Substitutions in a minibinder against an ArsR family regulator

The target is a bacterial ArsR family transcriptional regulator.

Target sequence: MAKALDPHCRAFQSAIDLLARPWTGLILGLLQGGPLRFSELEERAQGVGAKTLSARLKELEARDVVARHVEAGPPVRVRYALTPRGQAFEGVAAAIERWGRVLVAEEAGPRAKTR

Starting minibinder sequence: SKEEEASREFFNLANKAYEEYKSKILSEDELFEKLEKIKEKIAKKYGKELGSDLYELFMFIIMPLLSQ

Structure prediction before any mutation:
């Protein structure tokens, strides 16, 4: 019978599962620079459809990682920002970027230097 | 204003599409296809930002209702 995972393994796996969902890491990374409108996220996350982007943002809102701010007035404006929980991702993002640079340099080095 | 005009037009078209969905004239997939076309129409007429932001505003209002 499968044994229940260690609480630390479950927390790690939950974080990995969140980041593995398409577009999630990119959205969180874009929001590191401050609040963005839906149109700005859609523009910078080229290739995501509006339905998919909306669904991802709702999922992140539900996990209290992203907050939706509605600004009254003509026109009504909506902005997305990281919550404090979402802001905690900054250190993780930096570590992923550092490791990604290692992976890209290793992969690109042998092939990129063909002359 | 341009923004108020865009909002009125978007919501008029989108509310009609939603009523067709509620009446079973449209499937859920057909509703989303119409919403995308409305987004594109508003984007062409009033600007890409307004099309996208109004789409998301409508989705925010309607998505909880669609799941009931």
């Amino acid at each position: 019978m499968a044994k229940a995972l260690d609480p630390h393994c479950r927390a790690f796996q939950s974080a990995i599962d969140l980041l593995a969902r398409p577009w999630t890491g990119l959205i969180l990374g874009l929001l590191q620079g401050g609040p963005l409108r839906f149109s700005e996220l859609e523009e910078r996350a080229q290739g995501v459809g509006a339905k998919t982007l909306s669904a991802r943002l709702k999922e992140l809102e539900a996990r209290d990682v992203v907050a939706r701010h509605v600004e009254a007035g003509p026109p009504v404006r909506v902005r997305y920002a990281l919550t404090p929980r979402g802001q905690a991702f900054e250190g993780v993002a930096a570590a992923i970027e550092r490791w990604g640079r290692v992976l890209v340099a290793e992969e690109a080095g042998p092939r990129a230097k063909t002359r | 204003s341009k923004e108020e005009e865009a909002s009125r037009e978007f919501f008029n078209l989108a509310n009609k599409a939603y009523e067709e969905y509620k009446s079973k004239i449209l499937s859920e997939d057909e509703l989303f296809e119409k919403l995308e076309k409305i987004k594109e129409k508003i984007a062409k007429k009033y600007g890409k930002e307004l099309g996208s932001d109004l789409y998301e505003l409508f989705m925010f209002i309607i998505m909880p209702l669609l799941s009931q």

All structures here are computer models, and the effects on binding are predicted from them, not measured.

Q: The starting design is the first template, meaning the best design so far. Is the binder substitution L50E predicted to improve, impair or maintain binding?

A: It is predicted to improve binding. Neither leucine nor glutamate at this helix 3 position touches the target steadily, so the contacts do not explain the gain. L50E joins the template.

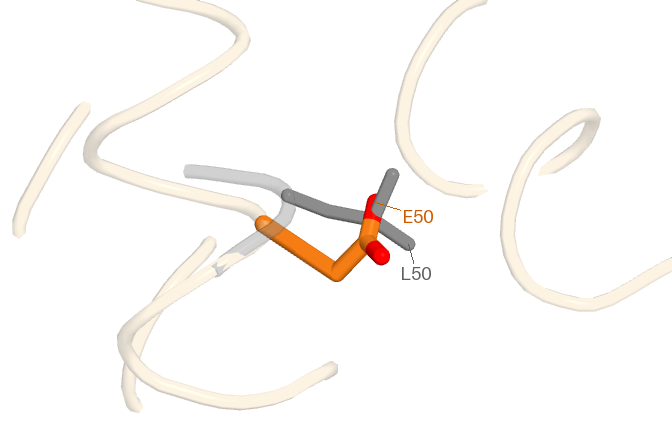
L50E, with the old side chain gray and the new one orange; target residues are blue in close-ups, but none is near enough to appear here. Throughout, dashed lines are the polar contacts of just the one model drawn; the description keeps to bonds found in a majority of the models.

Q: True or false: the Y55F variant and the template are predicted to bind about equally?

A: False; the variant is predicted to bind worse. Binder Y55, in helix 3, rests against target F38 and A50. Phenylalanine keeps these contacts and adds target K51, so lost packing is not the explanation. The hydroxyl may suit this partly polar edge, although it shows no hydrogen bond to the target.

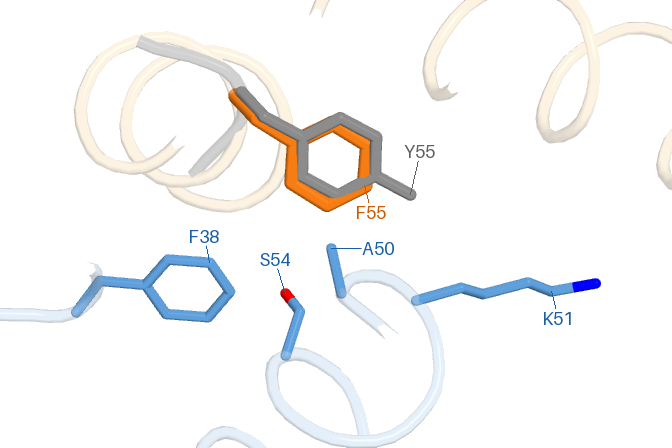
Y55F beside target F38, A50, K51 and S54.

Q: Does S52T reduce the binder's predicted affinity?

A: Yes, sharply. Binder S52, in helix 3, lies against target S39 and hydrogen-bonds to target E42. With threonine, no reliable complex emerges. The hydroxyl is still available, which suggests that the added methyl branch fits poorly here.

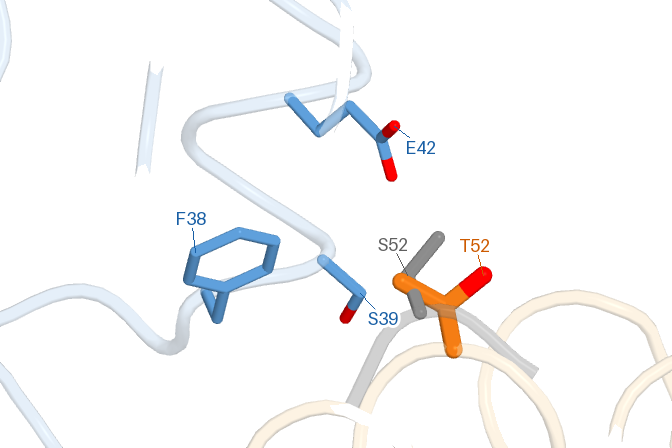
S52T beside target F38, S39 and E42.

Q: How is Y55A+E56R+M59Y expected to bind compared with the template?

A: Far more weakly in the model, and its placement is uncertain. All three sites are in helix 3. In the template, Y55 meets target F38 and A50, M59 grazes target S54, and E56 packs against target F38 and Y80 while hydrogen-bonding to target S54 and Y80. Arginine cannot accept those hydrogen bonds, a plausible cause, but its effect is inseparable from losing one ring and adding another.

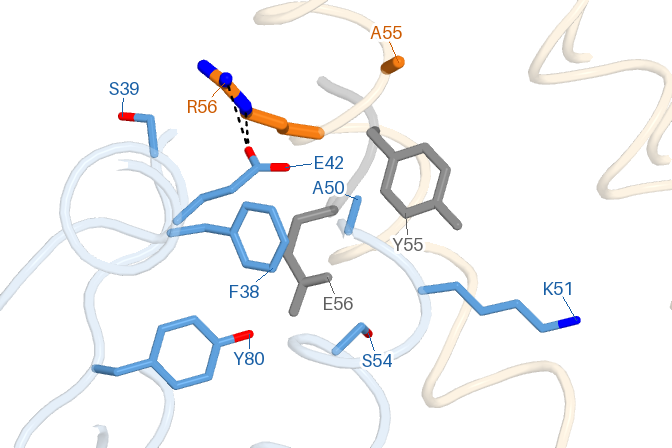
Y55A and E56R near target F38, A50, S54 and Y80.

Q: Is the modelled interaction likely to be reinforced by F60I?

A: Yes, and by a large predicted margin. Binder F60, in helix 3, lies against target S54, K58 and R68. Isoleucine keeps R68, gives up the others and picks up target V78. A compact aliphatic group seems to fit these strand residues better than a broad ring does. F60I joins the template.

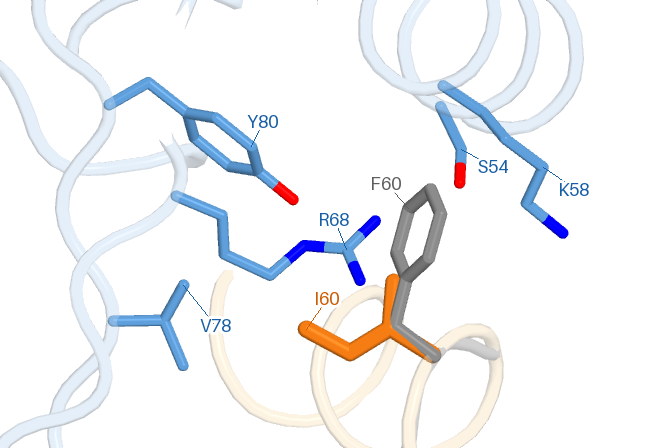
F60I among target S54, K58, R68, V78 and Y80.

Q: Is E36Y+D53Y+E56I predicted to be a better binder than the template?

A: No, it is predicted to be a much poorer one, with no dependable binding arrangement. Binder E36, in helix 2, only brushes target A50 and K51. D53, in helix 3, forms a salt bridge with target R37 and hydrogen-bonds to target S39, including its backbone. Removing the carboxylates of both D53 and E56 probably dismantles the polar center of the interface, though no single substitution can be blamed.

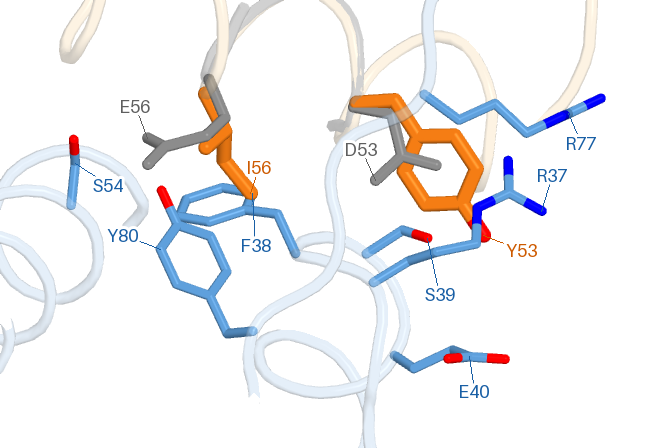
D53Y and E56I, laid onto the template's pose, near target R37, F38, S39, S54 and Y80.

Q: Estimate whether K39H+D53Y+L57M improves, impairs or maintains predicted binding.

A: It is expected to impair binding severely, and the model cannot place the variant with confidence. Binder K39, in helix 2, pairs with target E42 and lies against target A50, while L57, in helix 3, touches target V76. Histidine is mostly neutral and tyrosine lacks aspartate's charge, so the salt bridges from K39 and D53 are probably forfeited. Methionine's share is unknown.

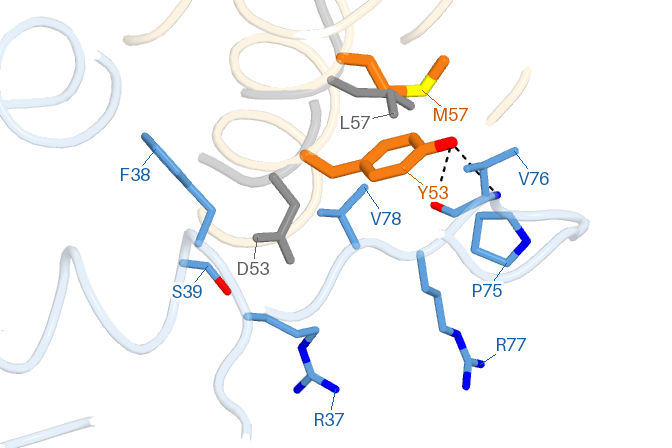
D53Y and L57M near target R37, S39, V76 and V78.

Q: Claim: the S67N variant and the template are expected to bind about equally. True or false?

A: True, they are predicted to be on par. Position 67 is at the end of helix 3, and neither small polar residue makes lasting contact with the target. The template keeps serine.

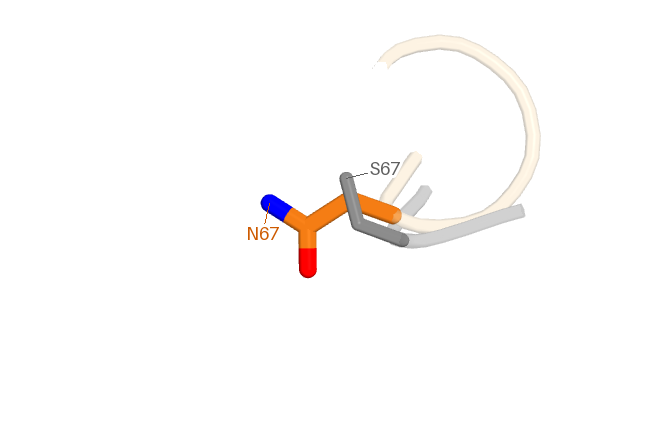
S67N, with no target residue close enough to be drawn.

Q: Does L57H lower the modelled affinity?

A: Yes, it lowers it. Like leucine, histidine touches only target V76, and its polar ring may be a poorer partner for valine. Elsewhere, binder E4 gains contact with target P74, E36 with the backbone of target K51, and S52 with target F38. Binder D53 loses its packing and a hydrogen bond with target S39. The template keeps leucine.

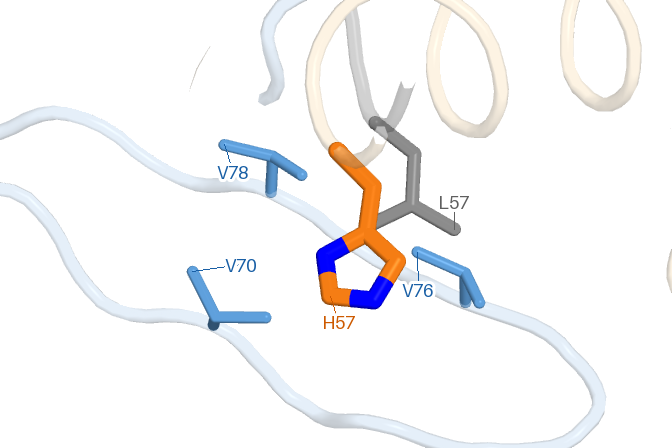
L57H beside target V70, V76 and V78.

Q: Describe the predicted binding of E49D relative to the template.

A: It is weaker in the model. Binder E49, in helix 3, lies against target S39. The shorter aspartate keeps that contact and even gains a salt bridge with target R37, so the contacts do not account for the decline. An added ion pair is no guarantee of a better design.

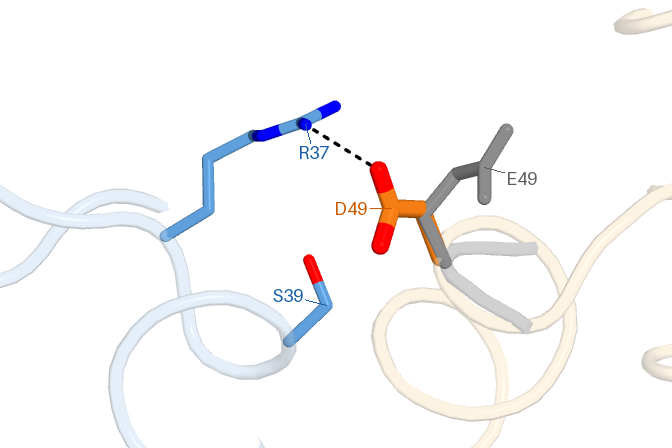
E49D beside target R37 and S39.

Q: Is E3F+E36Q+E56D expected to strengthen the interaction?

A: No, it is predicted to undermine it badly, leaving no trustworthy pose. Binder E3, in helix 1, normally rests on target P75, and E36 is peripheral. Aspartate preserves the charge at 56 but may be too short to reach target S54 and Y80. The other substitutions could also contribute.

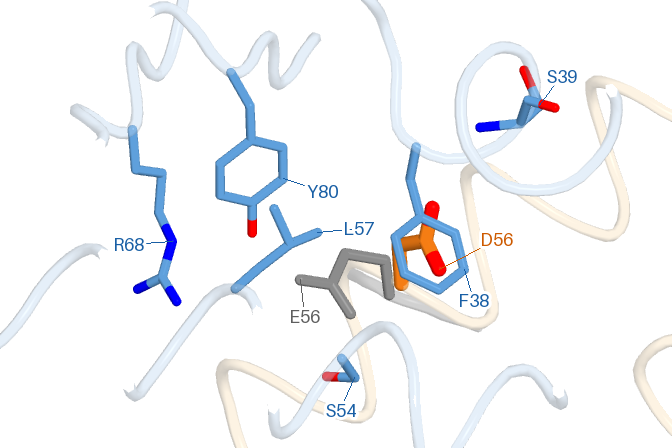
E56D, laid onto the template's pose, near target F38, S54, R68 and Y80.

Q: Would the E56W version be expected to outperform the template?

A: No, it is predicted to bind far worse, and its docking is unresolved. This variant isolates position 56. Glutamate fits against target F38 and hydrogen-bonds to target S54 and Y80, whereas tryptophan is bulky and has no carboxylate. The site appears to need a slim hydrogen-bond acceptor, despite its aromatic surroundings.

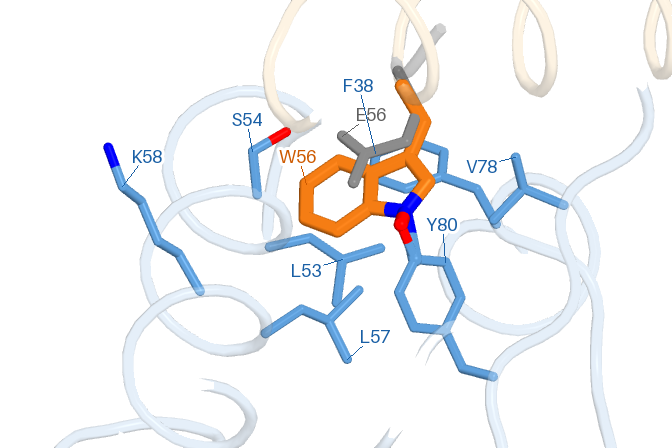
E56W among target F38, S54, V78 and Y80.

Q: Should E4L+K39Q+E56D be expected to improve, impair or maintain binding?

A: It is predicted to impair binding greatly, again without a credible pose. Binder E4, in helix 1, only skims target P74. Glutamine at 39 removes the charge that pairs with target E42, and aspartate shortens the reach of position 56. Both variants containing E56D fare badly, which makes it a suspect, but neither isolates it.

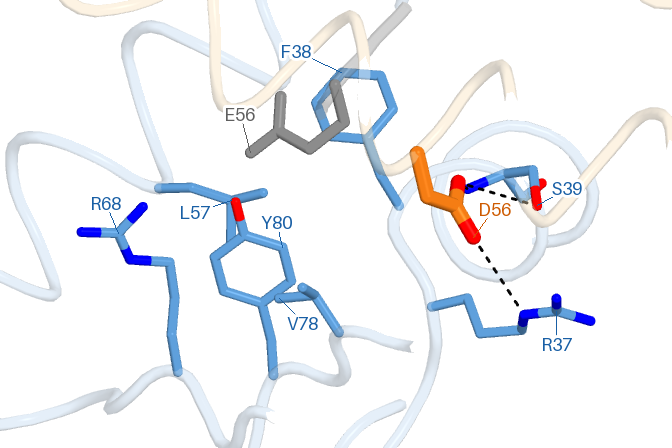
E56D near target F38, R68, V78 and Y80.

Q: True or false: S52V leaves predicted binding about where the template has it?

A: False; predicted binding is far worse. Valine presses against target F38, S39 and E42 but cannot make serine's hydrogen bond to E42. Threonine and valine both branch next to the backbone, so their shared result suggests that this site needs a small, unbranched side chain.

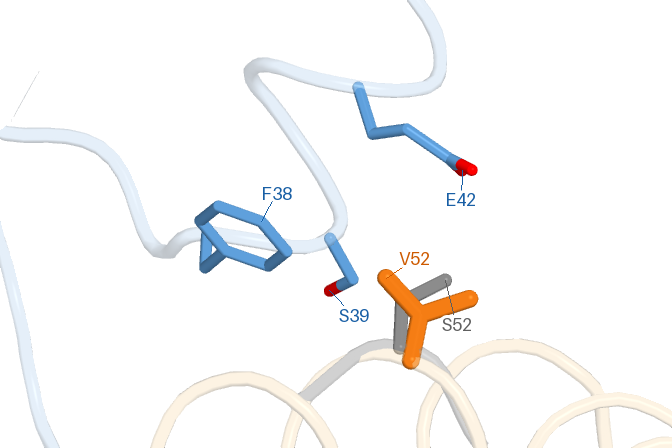
S52V beside target F38, S39 and E42.

Q: Is K39R predicted to reduce affinity?

A: Yes, it is predicted to reduce it. Arginine retains both the salt bridge with target E42 and the contact with target A50, so the contacts offer no explanation. Its broader head may sit less comfortably than lysine's.

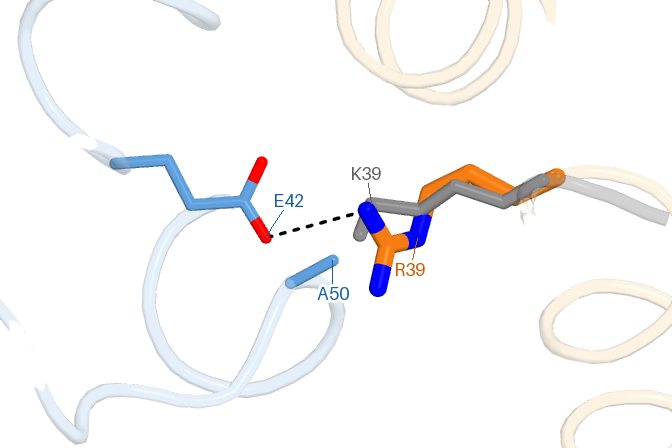
K39R beside target E42 and A50.

Q: How does E28D+K39W+K48R compare with the template in modelled binding?

A: It binds much more weakly in the model. In helix 2, D28 loses glutamate's faint contact with target K51, while W39 hardly reaches target E42 and gives up lysine's salt bridge and its contact with target A50. In helix 3, R48 pairs with target E42 where K48 had no steady partner, and E56 gains target V78. These gains seem not to replace K39, although the substitutions cannot be weighed separately.

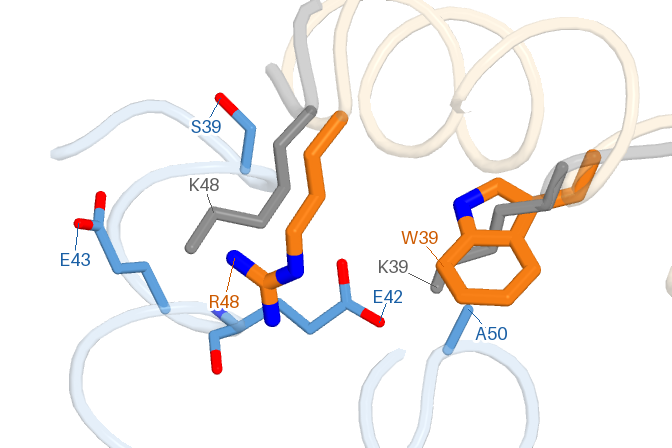
K39W and K48R near target S39, E42, E43 and A50.

Q: Is A14G+K22R+L57Y expected to reinforce the interaction?

A: Yes, the modelled interaction is reinforced. Positions 14 and 22, in helix 1, have no steady target contact before or after. Y57 extends beyond leucine's partner, target V76, to target V70 and A72. Binder E3 and E4 also gain target P74, and L54 gains target V76.

Tyrosine's wider coverage of this nonpolar patch, which histidine does not achieve, is a plausible cause, but no variant isolates it. Binder D53 loses the same contacts with target S39 as in L57H, so that loss alone does not decide the outcome. All three substitutions are carried forward.

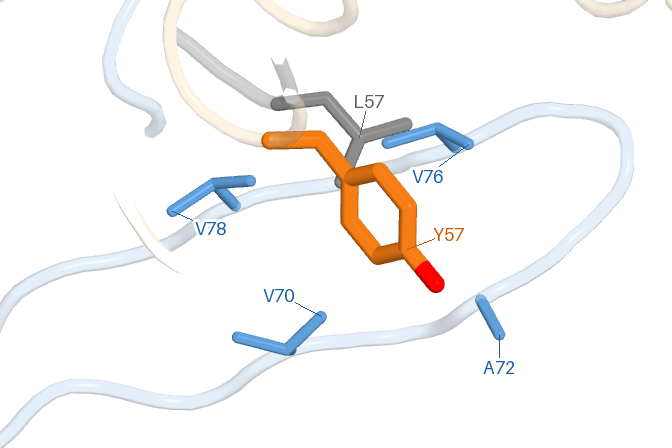
L57Y beside target V70, A72, V76 and V78.

The best design overall is A14G+K22R+L50E+L57Y+F60I, predicted to bind far better than the start and with a confidently modelled interface. In this complex, binder E50 forms a salt bridge with target R77, a contact absent when the substitution is introduced.

Final sequence: SKEEEASREFFNLGNKAYEEYRSKILSEDELFEKLEKIKEKIAKKYGKEEGSDLYEYFMIIIMPLLSQ

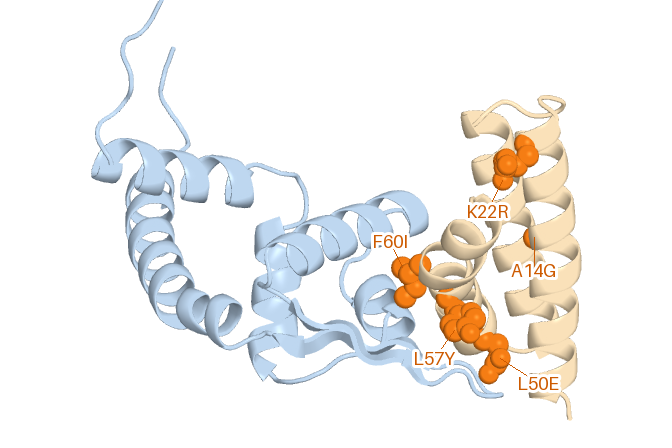
The final complex, with the target pale blue, the binder pale orange and the side chains that differ from the start as orange spheres.

Against this target, the predictions favor a polar center on binder helix 3: glutamate at 56 for target S54 and Y80, a small serine at 52 for target E42, and, on evidence from combined substitutions only, aspartate at 53 for target R37 and S39. Around it, they prefer lysine at 39 for target E42, glutamate at 49 and 50 near target R37 and R77, and tyrosine at 55 against target A50 and K51.

In the models, the nonpolar contacts are best served by compact isoleucine at 60, against target R68 and V78, and probably by tyrosine at 57, across target V70, A72 and V76. The predictions argue against branching at 52, replacing E56 or K39, shortening E49, removing the hydroxyl at 55 and placing histidine at 57.